# Minibinder design against a DUF2634 domain-containing protein

The surface covered by the binder combined a largely hydrophobic loop region near the target's N-terminus with adjoining helices bearing charged and aromatic side chains. The target was a DUF2634 domain-containing protein from the Terrabacteria group, possibly a single domain of it. All structures and effects on binding were computed, not measured.

Target sequence: MSFSIAIENGDIAIQGDHFKLVDGTEKLTQDLTVWLKERFQSDRFHPQYGSTLDNYIGGVISSVTVYEIESEVNRVLRNYQSIQVKKFREDPSKFSPAEILAEITNISSNVYYDYLEVYIYFKTYQGTNGKIKLDVSVG

Starting binder, 67 residues in two helices: DNKFYKKLFYKIMKILYKKRKKILKKIEKYGKKFLSKKIVKKIKKKVRRFYIRKFFKIQFFFEINFP

Backbone model:
């Protein structure tokens, strides 16, 4: 499937009487963001889905915590990529190169008093660049 | 066939969206009677997040099983 239902302003997007859709790099960016925000192993039908980032809510930010968060981000993106690549190899004609995760170019963090901003930069098979901003709250 | 599964996907999503709409309406109607506007807003936000999670779980199921 070369599309996803669009999320806007923290809610499902509707355009008239139908769901608004995203495709290509917008789909990839949105899907990765959803995977990062959903709790790992919360769905028994999709055991690879989600992240453990919720475990850091209410905790202390340290250099160790930042490393662990960036490592978990990397794991989540790699899991998503492995599923994509497997399906791409089965039938390459079903996919846009703009929606396939090619590489994670950088993961960087800004530490604030009560939260961590994580910036994730990536490239697609089409060479387009994507960016995800993720806030991990500690309070 | 991809056409059949796409139609099934949207049918399921419409049913789920209607359920979400009904619950949000109930929360607004009964929440206004017993709770502050601020609390009703928080509850509605949590319900919206719950349904976003459901929508994407179903979407990922279809993506995995139907290219």
């Amino acid at each position: 499937m070369s599309f996803s239902i669009a999320i806007e302003n923290g809610d499902i997007a509707i355009q008239g009487d139908h769901f608004k859709l995203v495709d290509g790099t917008e789909k990839l960016t949105q899907d990765l963001t959803v995977w990062l925000k959903e709790r790992f192993q919360s769905d028994r039908f999709h055991p690879q889905y989600g992240s453990t980032l919720d475990n850091y809510i209410g905790g202390v930010i340290s250099s160790v915590t930042v490393y662990e968060i960036e490592s978990e981000v990397n794991r989540v993106l790699r899991n998503y990529q492995s599923i994509q690549v497997k399906k791409f190899r089965e039938d390459p004609s079903k996919f846009s190169p703009a929606e396939i995760l090619a590489e994670i170019t950088n993961i960087s963090s800004n530490v604030y008093y009560d939260y961590l901003e994580v910036y994730i930069y990536f490239k697609t098979y089409q060479g387009t660049n994507g960016k995800i901003k993720l806030d991990v709250s500690v309070g | 066939d991809n056409k059949f599964y796409k139609k099934l996907f949207y049918k399921i999503m419409k049913i789920l969206y209607k359920k979400r709409k009904k619950i949000l309406k109930k929360i607004e109607k009964y929440g206004k009677k017993f709770l502050s506007k601020k609390i009703v807003k928080k509850i509605k936000k949590k319900v919206r997040r719950f349904y976003i999670r459901k929508f994407f779980k179903i979407q990922f199921f279809f993506e995995i099983n139907f290219p």

Each variant was made from, and compared with, the best design so far, called the parent sequence. Mutations always refer to the binder.

1. Mutating lysine 6 to arginine made little difference in silico. Both long, positive side chains lay against target Phe3 from the first helix, so the swap preserved the local chemistry. Binder Phe62 lost its contact with target Met1, and the parent sequence was retained.

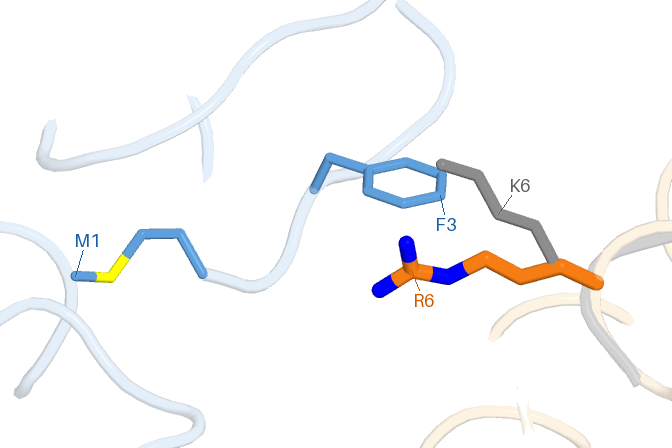
Lysine 6 to arginine near target Met1 and Phe3, with the old side chain gray, the new one orange and target residues blue. Only one of the repeated predictions is pictured each time, with dashes for its possible hydrogen bonds; the text counts only contacts that most of the models share.

2. With arginine 48 changed to proline, the variant matched the parent sequence in silico and was not kept. Proline, in the second helix, still touched target Asp11 but could not form arginine's salt bridge, suggesting that this charge pair contributed little. Binder Phe60 gained contact with target Asp31.

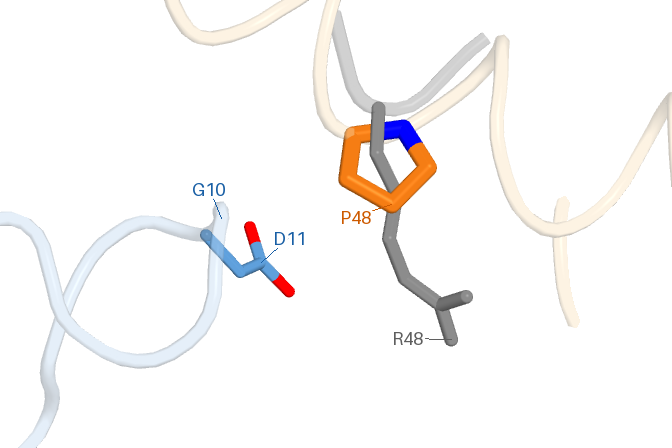
Arginine 48 to proline, beside target Gly10 and Asp11.

3. Phenylalanine 62 to histidine underperformed in silico and was discarded. The phenylalanine had rested on target Met1 from late in the second helix. The variant could not be placed reliably on the target, so its contacts offered no explanation.

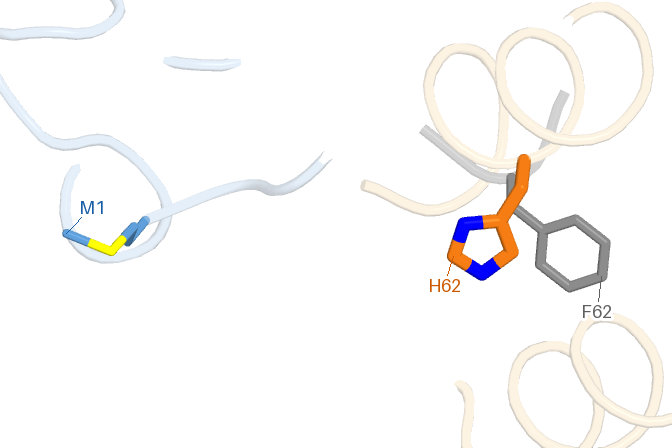
Phenylalanine 62 to histidine, near target Met1.

4. Combining phenylalanine 56 to histidine with isoleucine 64 to phenylalanine left in silico performance about level. His56 kept the contact with target Val34 and added Ile7. Phe64 lay against target Trp35 and Ile83, whereas isoleucine had touched His46 and made a backbone hydrogen bond to Lys87. Gains and losses may have cancelled, and neither mutation was retained.

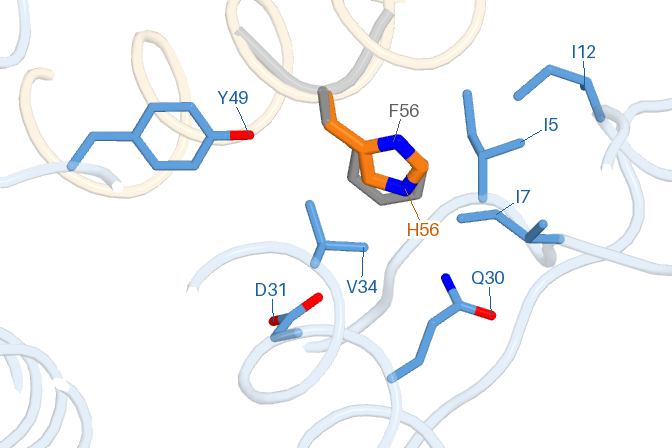
Phenylalanine 56 to histidine, among target Ile5, Ile7, Ile12, Gln30, Asp31, Val34 and Tyr49.

5. The variant carrying glutamine 59 to leucine and phenylalanine 66 to leucine underperformed in silico. Gln59 had hydrogen-bonded to target Ser4 and the Ile5 backbone, which a leucine side chain cannot do, while Phe66, in the terminal loop, had only grazed Met1. Losing those bonds was a plausible cause, but the predicted placement was unreliable and the mutations were not separated. Both were dropped.

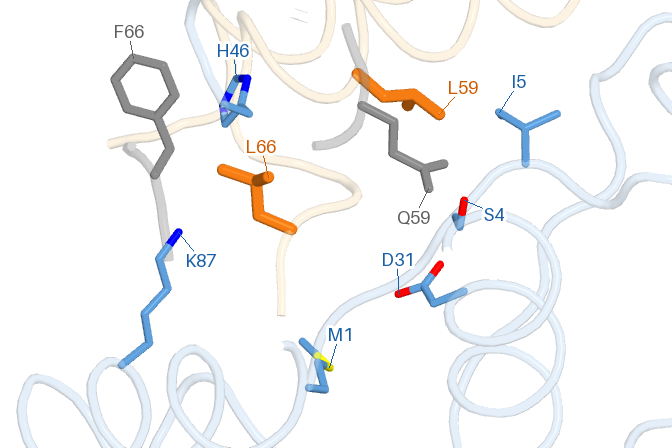
Glutamine 59 to leucine and phenylalanine 66 to leucine, with target Met1, Ser4, Ile5, Asp31, His46 and Lys87.

6. Tyrosine 10 to phenylalanine outperformed the parent sequence in silico and was carried forward. Tyrosine, in the first helix, had contacted only target Phe3, whereas phenylalanine also reached Phe19 and Leu21. Removing the hydroxyl probably let the ring settle into this hydrophobic cluster without burying a polar group.

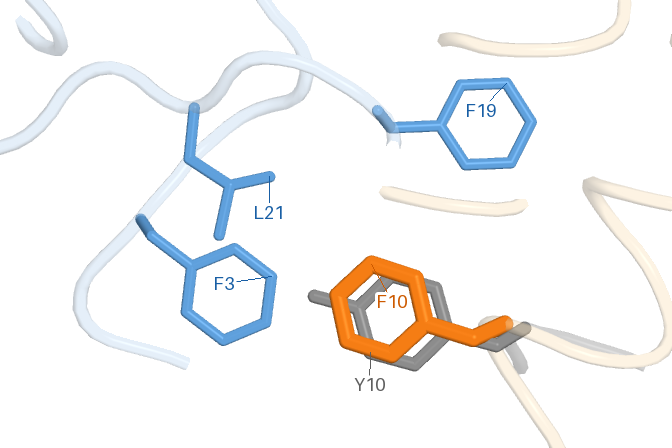
Tyrosine 10 to phenylalanine, beside target Phe3, Phe19 and Leu21.

7. Together, asparagine 2 to aspartate and isoleucine 64 to tyrosine outperformed the parent sequence in silico, and both were adopted. Position 2, previously without a stable partner, formed a salt bridge with target Lys94. Tyr64 kept the contact with target His46, reached Ile83 and made a backbone hydrogen bond to Lys87. Binder Phe60 also moved from target His46 toward Asp31 and Val34. Either the new charge pair or the larger ring could have helped.

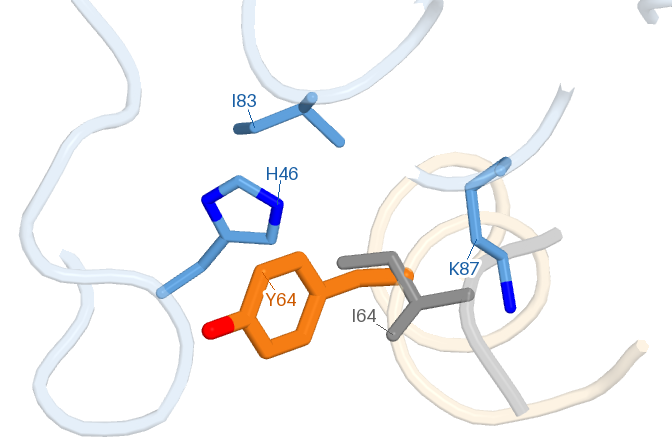
Isoleucine 64 to tyrosine, with target His46, Ile83 and Lys87.

8. Replacing phenylalanine 60 with histidine gave a variant that underperformed in silico and was set aside. Phenylalanine, in the second helix, had lain against target Asp31, Val34, Trp35 and Tyr49. Histidine hydrogen-bonded to Trp35 and touched His46 and Tyr49, but left Asp31 and Val34. The new bond apparently did not make up for the lost hydrophobic packing.

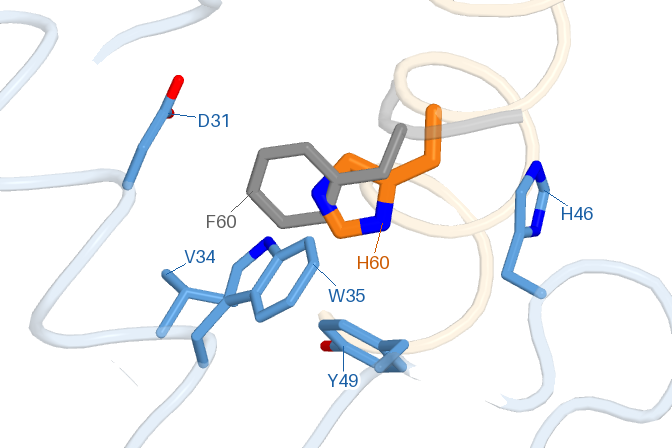
Phenylalanine 60 to histidine, among target Asp31, Val34, Trp35, His46 and Tyr49.

9. Glutamate 63 to lysine plus tyrosine 64 to lysine performed on a par with the parent sequence in silico, and neither was kept. Glu63 had paired with target Lys27 while sitting near the like-charged Asp31. Lysine reversed that arrangement, trading one attraction and repulsion for another, and hydrogen-bonded to Ser4. Lys64 retained the backbone bond to target Lys87 but lost the packing on His46 and Ile83.

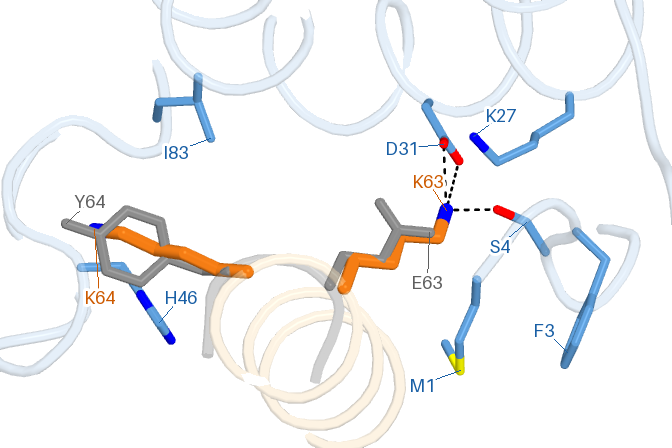
Glutamate 63 to lysine and tyrosine 64 to lysine, with target Met1, Phe3, Ser4, Lys27, Asp31, His46 and Ile83.

10. Phenylalanine 10 to leucine, paired with glutamine 59 to glutamate, underperformed in silico and was dropped. The smaller Leu10 only brushed the target's Phe3 cluster. Glu59 still bonded to target Ser4, but lacked the amide donor, lost the bonds to the Phe3 and Ile5 backbone, and brought negative charge near Asp31. Either mutation could have been responsible.

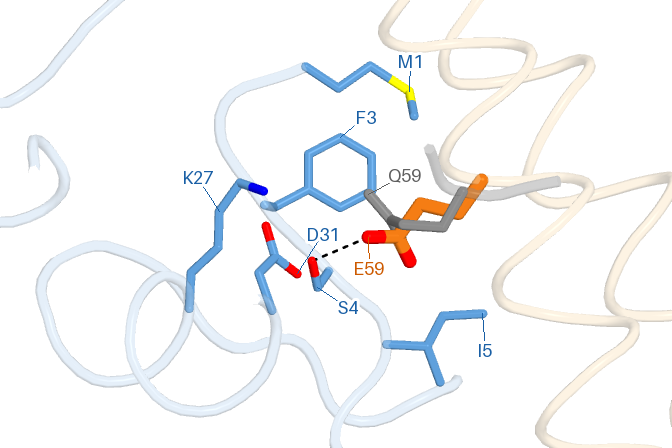
Glutamine 59 to glutamate, with target Met1, Phe3, Ser4, Ile5, Lys27 and Asp31.

11. Lysine 6 to arginine, now on the updated parent sequence, had no clear effect in silico and was not adopted. As before, either side chain rested on target Phe3, probably through its aliphatic stem.

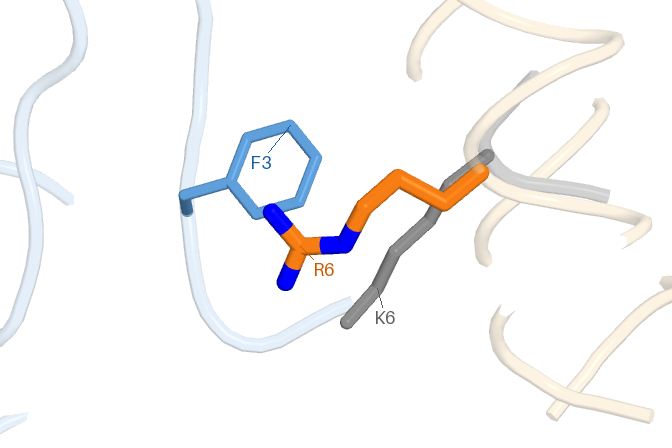
Lysine 6 to arginine, beside target Phe3.

12. Changing methionine 13 to phenylalanine underperformed in silico, so methionine stayed. Both residues contacted target Ile5 and Phe19 from the first helix, leaving the decline unexplained by contacts. A rigid ring may have fitted the space less well than a flexible chain.

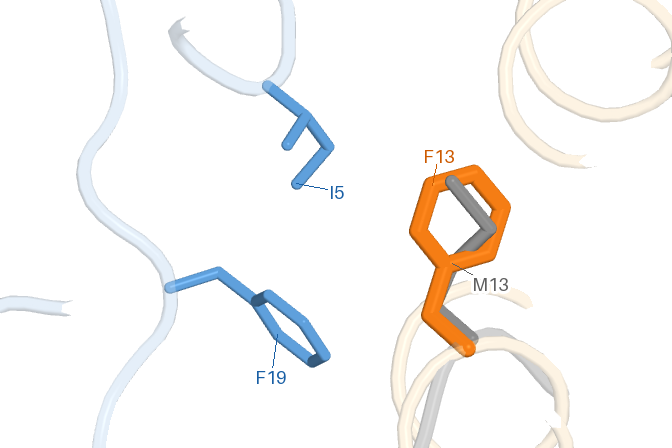
Methionine 13 to phenylalanine, with target Ile5 and Phe19.

13. Tyrosine 17 to methionine with arginine 48 to glutamate came out even with the parent sequence in silico and was not retained. Methionine preserved tyrosine's hydrophobic contacts with target Ile14 and Phe19. Glu48 replaced the salt bridge to target Asp11 with a like-charge approach, again suggesting that little depended on that bridge.

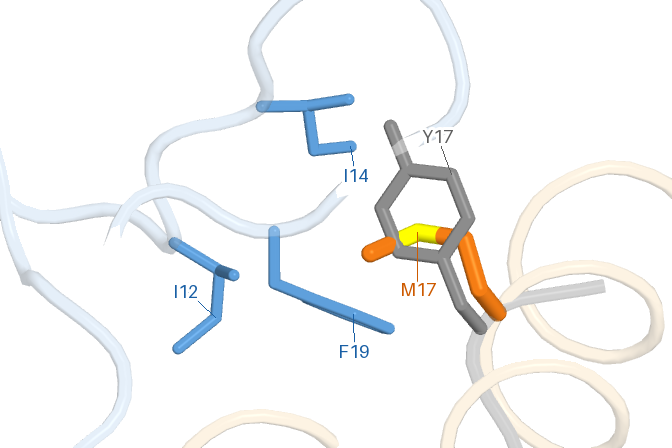
Tyrosine 17 to methionine, with target Ile12, Ile14 and Phe19.

14. Glutamate 63 to isoleucine neither outperformed nor underperformed in silico, and glutamate remained. Isoleucine gave up the salt bridge to target Lys27, escaped the repulsion from Asp31, and touched Phe95 as well as Met1. These effects may have roughly balanced in such mixed surroundings.

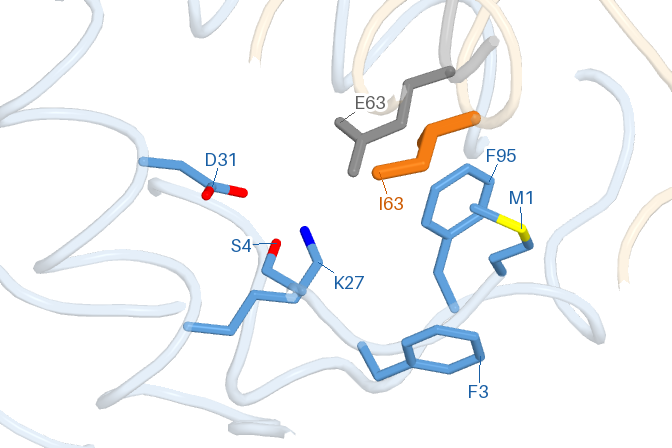
Glutamate 63 to isoleucine, with target Met1, Phe3, Ser4, Lys27, Asp31 and Phe95.

15. The arginine 53 to valine variant outperformed the parent sequence in silico and replaced it. Arginine, in the second helix, had formed a salt bridge with target Glu38, which valine scarcely reached. The binder shifted, bringing its Tyr17 onto target Ile12 and its Ile52 onto Ile7 and Gly10, while some other contacts lapsed, including binder Lys57 with target Asp43. The shorter side chain may have allowed a better fit against the hydrophobic loop region.

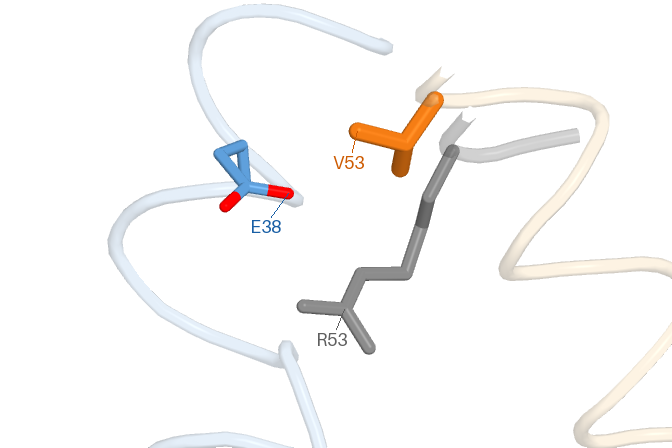
Arginine 53 to valine, near target Glu38.

16. Lysine 14 to arginine and lysine 21 to arginine together left in silico performance essentially unchanged and were not kept. Both conserved the charge on the first helix. Arg14 leaned on target Phe19, which lysine had only grazed, and position 21 had no lasting contact either way. The bridge from binder Asp2 to target Lys94 disappeared without an evident penalty.

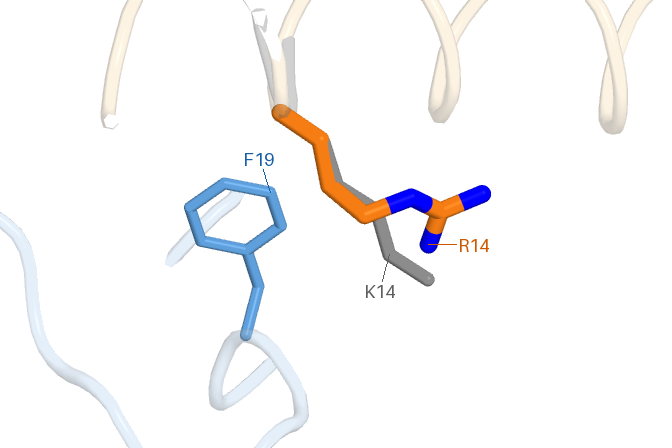
Lysine 14 to arginine, beside target Phe19.

17. Arginine 20 to glutamine tied with the parent sequence in silico, so arginine stayed. Its salt bridge from the first helix to target Asp11 became a hydrogen bond, suggesting that a neutral polar partner was sufficient.

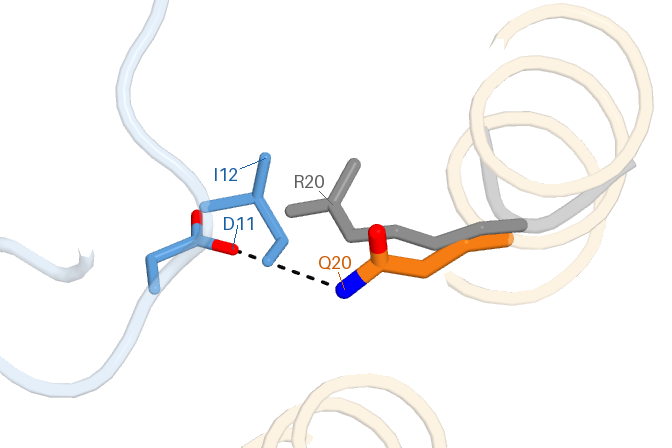
Arginine 20 to glutamine, with target Asp11 and Ile12.

18. Methionine 13 to alanine combined with phenylalanine 56 to histidine underperformed in silico and was discarded. Alanine still touched target Phe19 but no longer reached Ile5. His56 hydrogen-bonded to target Asp31 and Tyr49 but lost phenylalanine's packing on Trp35, and binder Gln59 lost its bond to the target's Ile5 backbone. Since His56 had been tolerated in variant 4, alanine was the likelier cause, although the parent sequence and accompanying mutation differed.

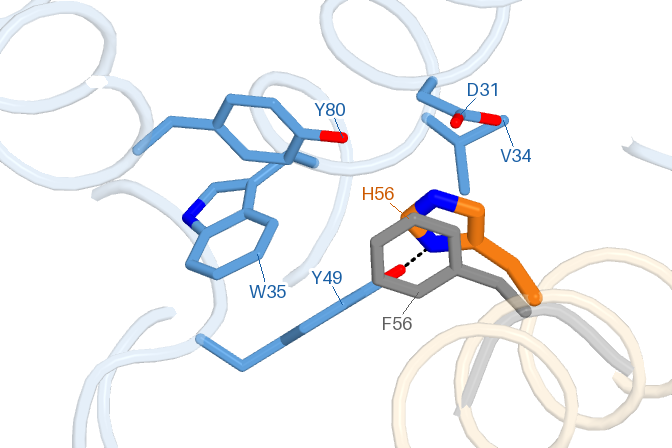
Phenylalanine 56 to histidine, among target Asp31, Val34, Trp35, Tyr49 and Tyr80.

19. Mutating isoleucine 15 to lysine was neutral in silico and was not carried forward. Neither side chain made a stable contact from this first-helix position, consistent with its lying outside the interface.

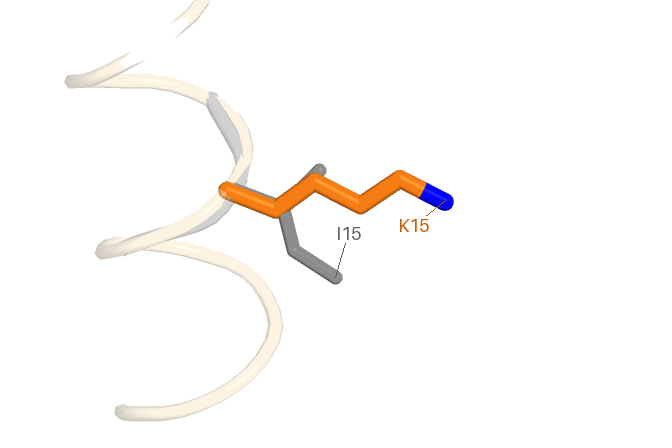
Isoleucine 15 to lysine, with no target residue close enough to be drawn.

The best design was variant 15, which carried asparagine 2 to aspartate, tyrosine 10 to phenylalanine, arginine 53 to valine and isoleucine 64 to tyrosine. It outperformed the starting binder by a wide margin in silico, and its interface was predicted with confidence.

Final sequence: DDKFYKKLFFKIMKILYKKRKKILKKIEKYGKKFLSKKIVKKIKKKVRRFYIVKFFKIQFFFEYNFP

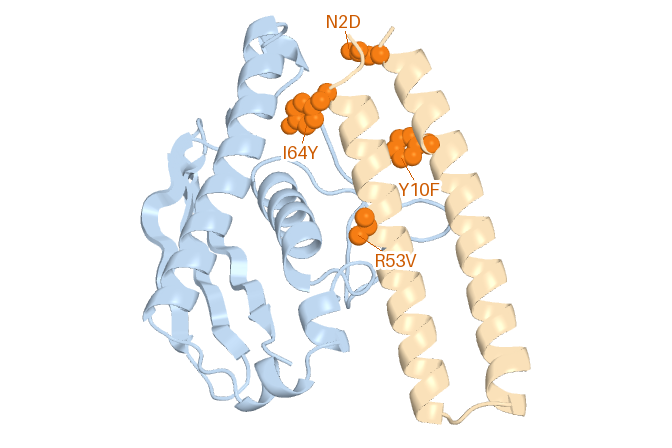
The final complex, with the target pale blue, the binder pale orange and side chains that differ from the start as orange spheres.

Overall, the predictions favored well-fitted hydrophobic side chains against the target's N-terminal region. Binder Phe10 covered target Phe3, Phe19 and Leu21, and Met13 lay on Ile5 and Phe19. Binder Phe9, Tyr17, Ile52 and Phe55 completed this face, with methionine tolerated at position 17 in a paired variant. Against the target's helices, the final model placed Phe56 on Val34 and Trp35, Phe60 on Trp35, Tyr80 and Ile83, and Tyr64 on Ile83, Gln84, Lys87 and Phe95. Tyr64 was adopted together with Asp2, which faced target Lys94, so their separate contributions remained unknown.

The predictions also favored valine over arginine at position 53 and were consistent with keeping glutamine at 59 to bond with target Ser4 and the Ile5 backbone, although it was only replaced in paired variants. Salt bridges from positions 20, 48 and 63 appeared individually dispensable. The predictions argued for avoiding a hydroxyl on the ring at position 10, phenylalanine at 13 and histidine at 60 or 62, and less firmly against smaller side chains at 10 and 13.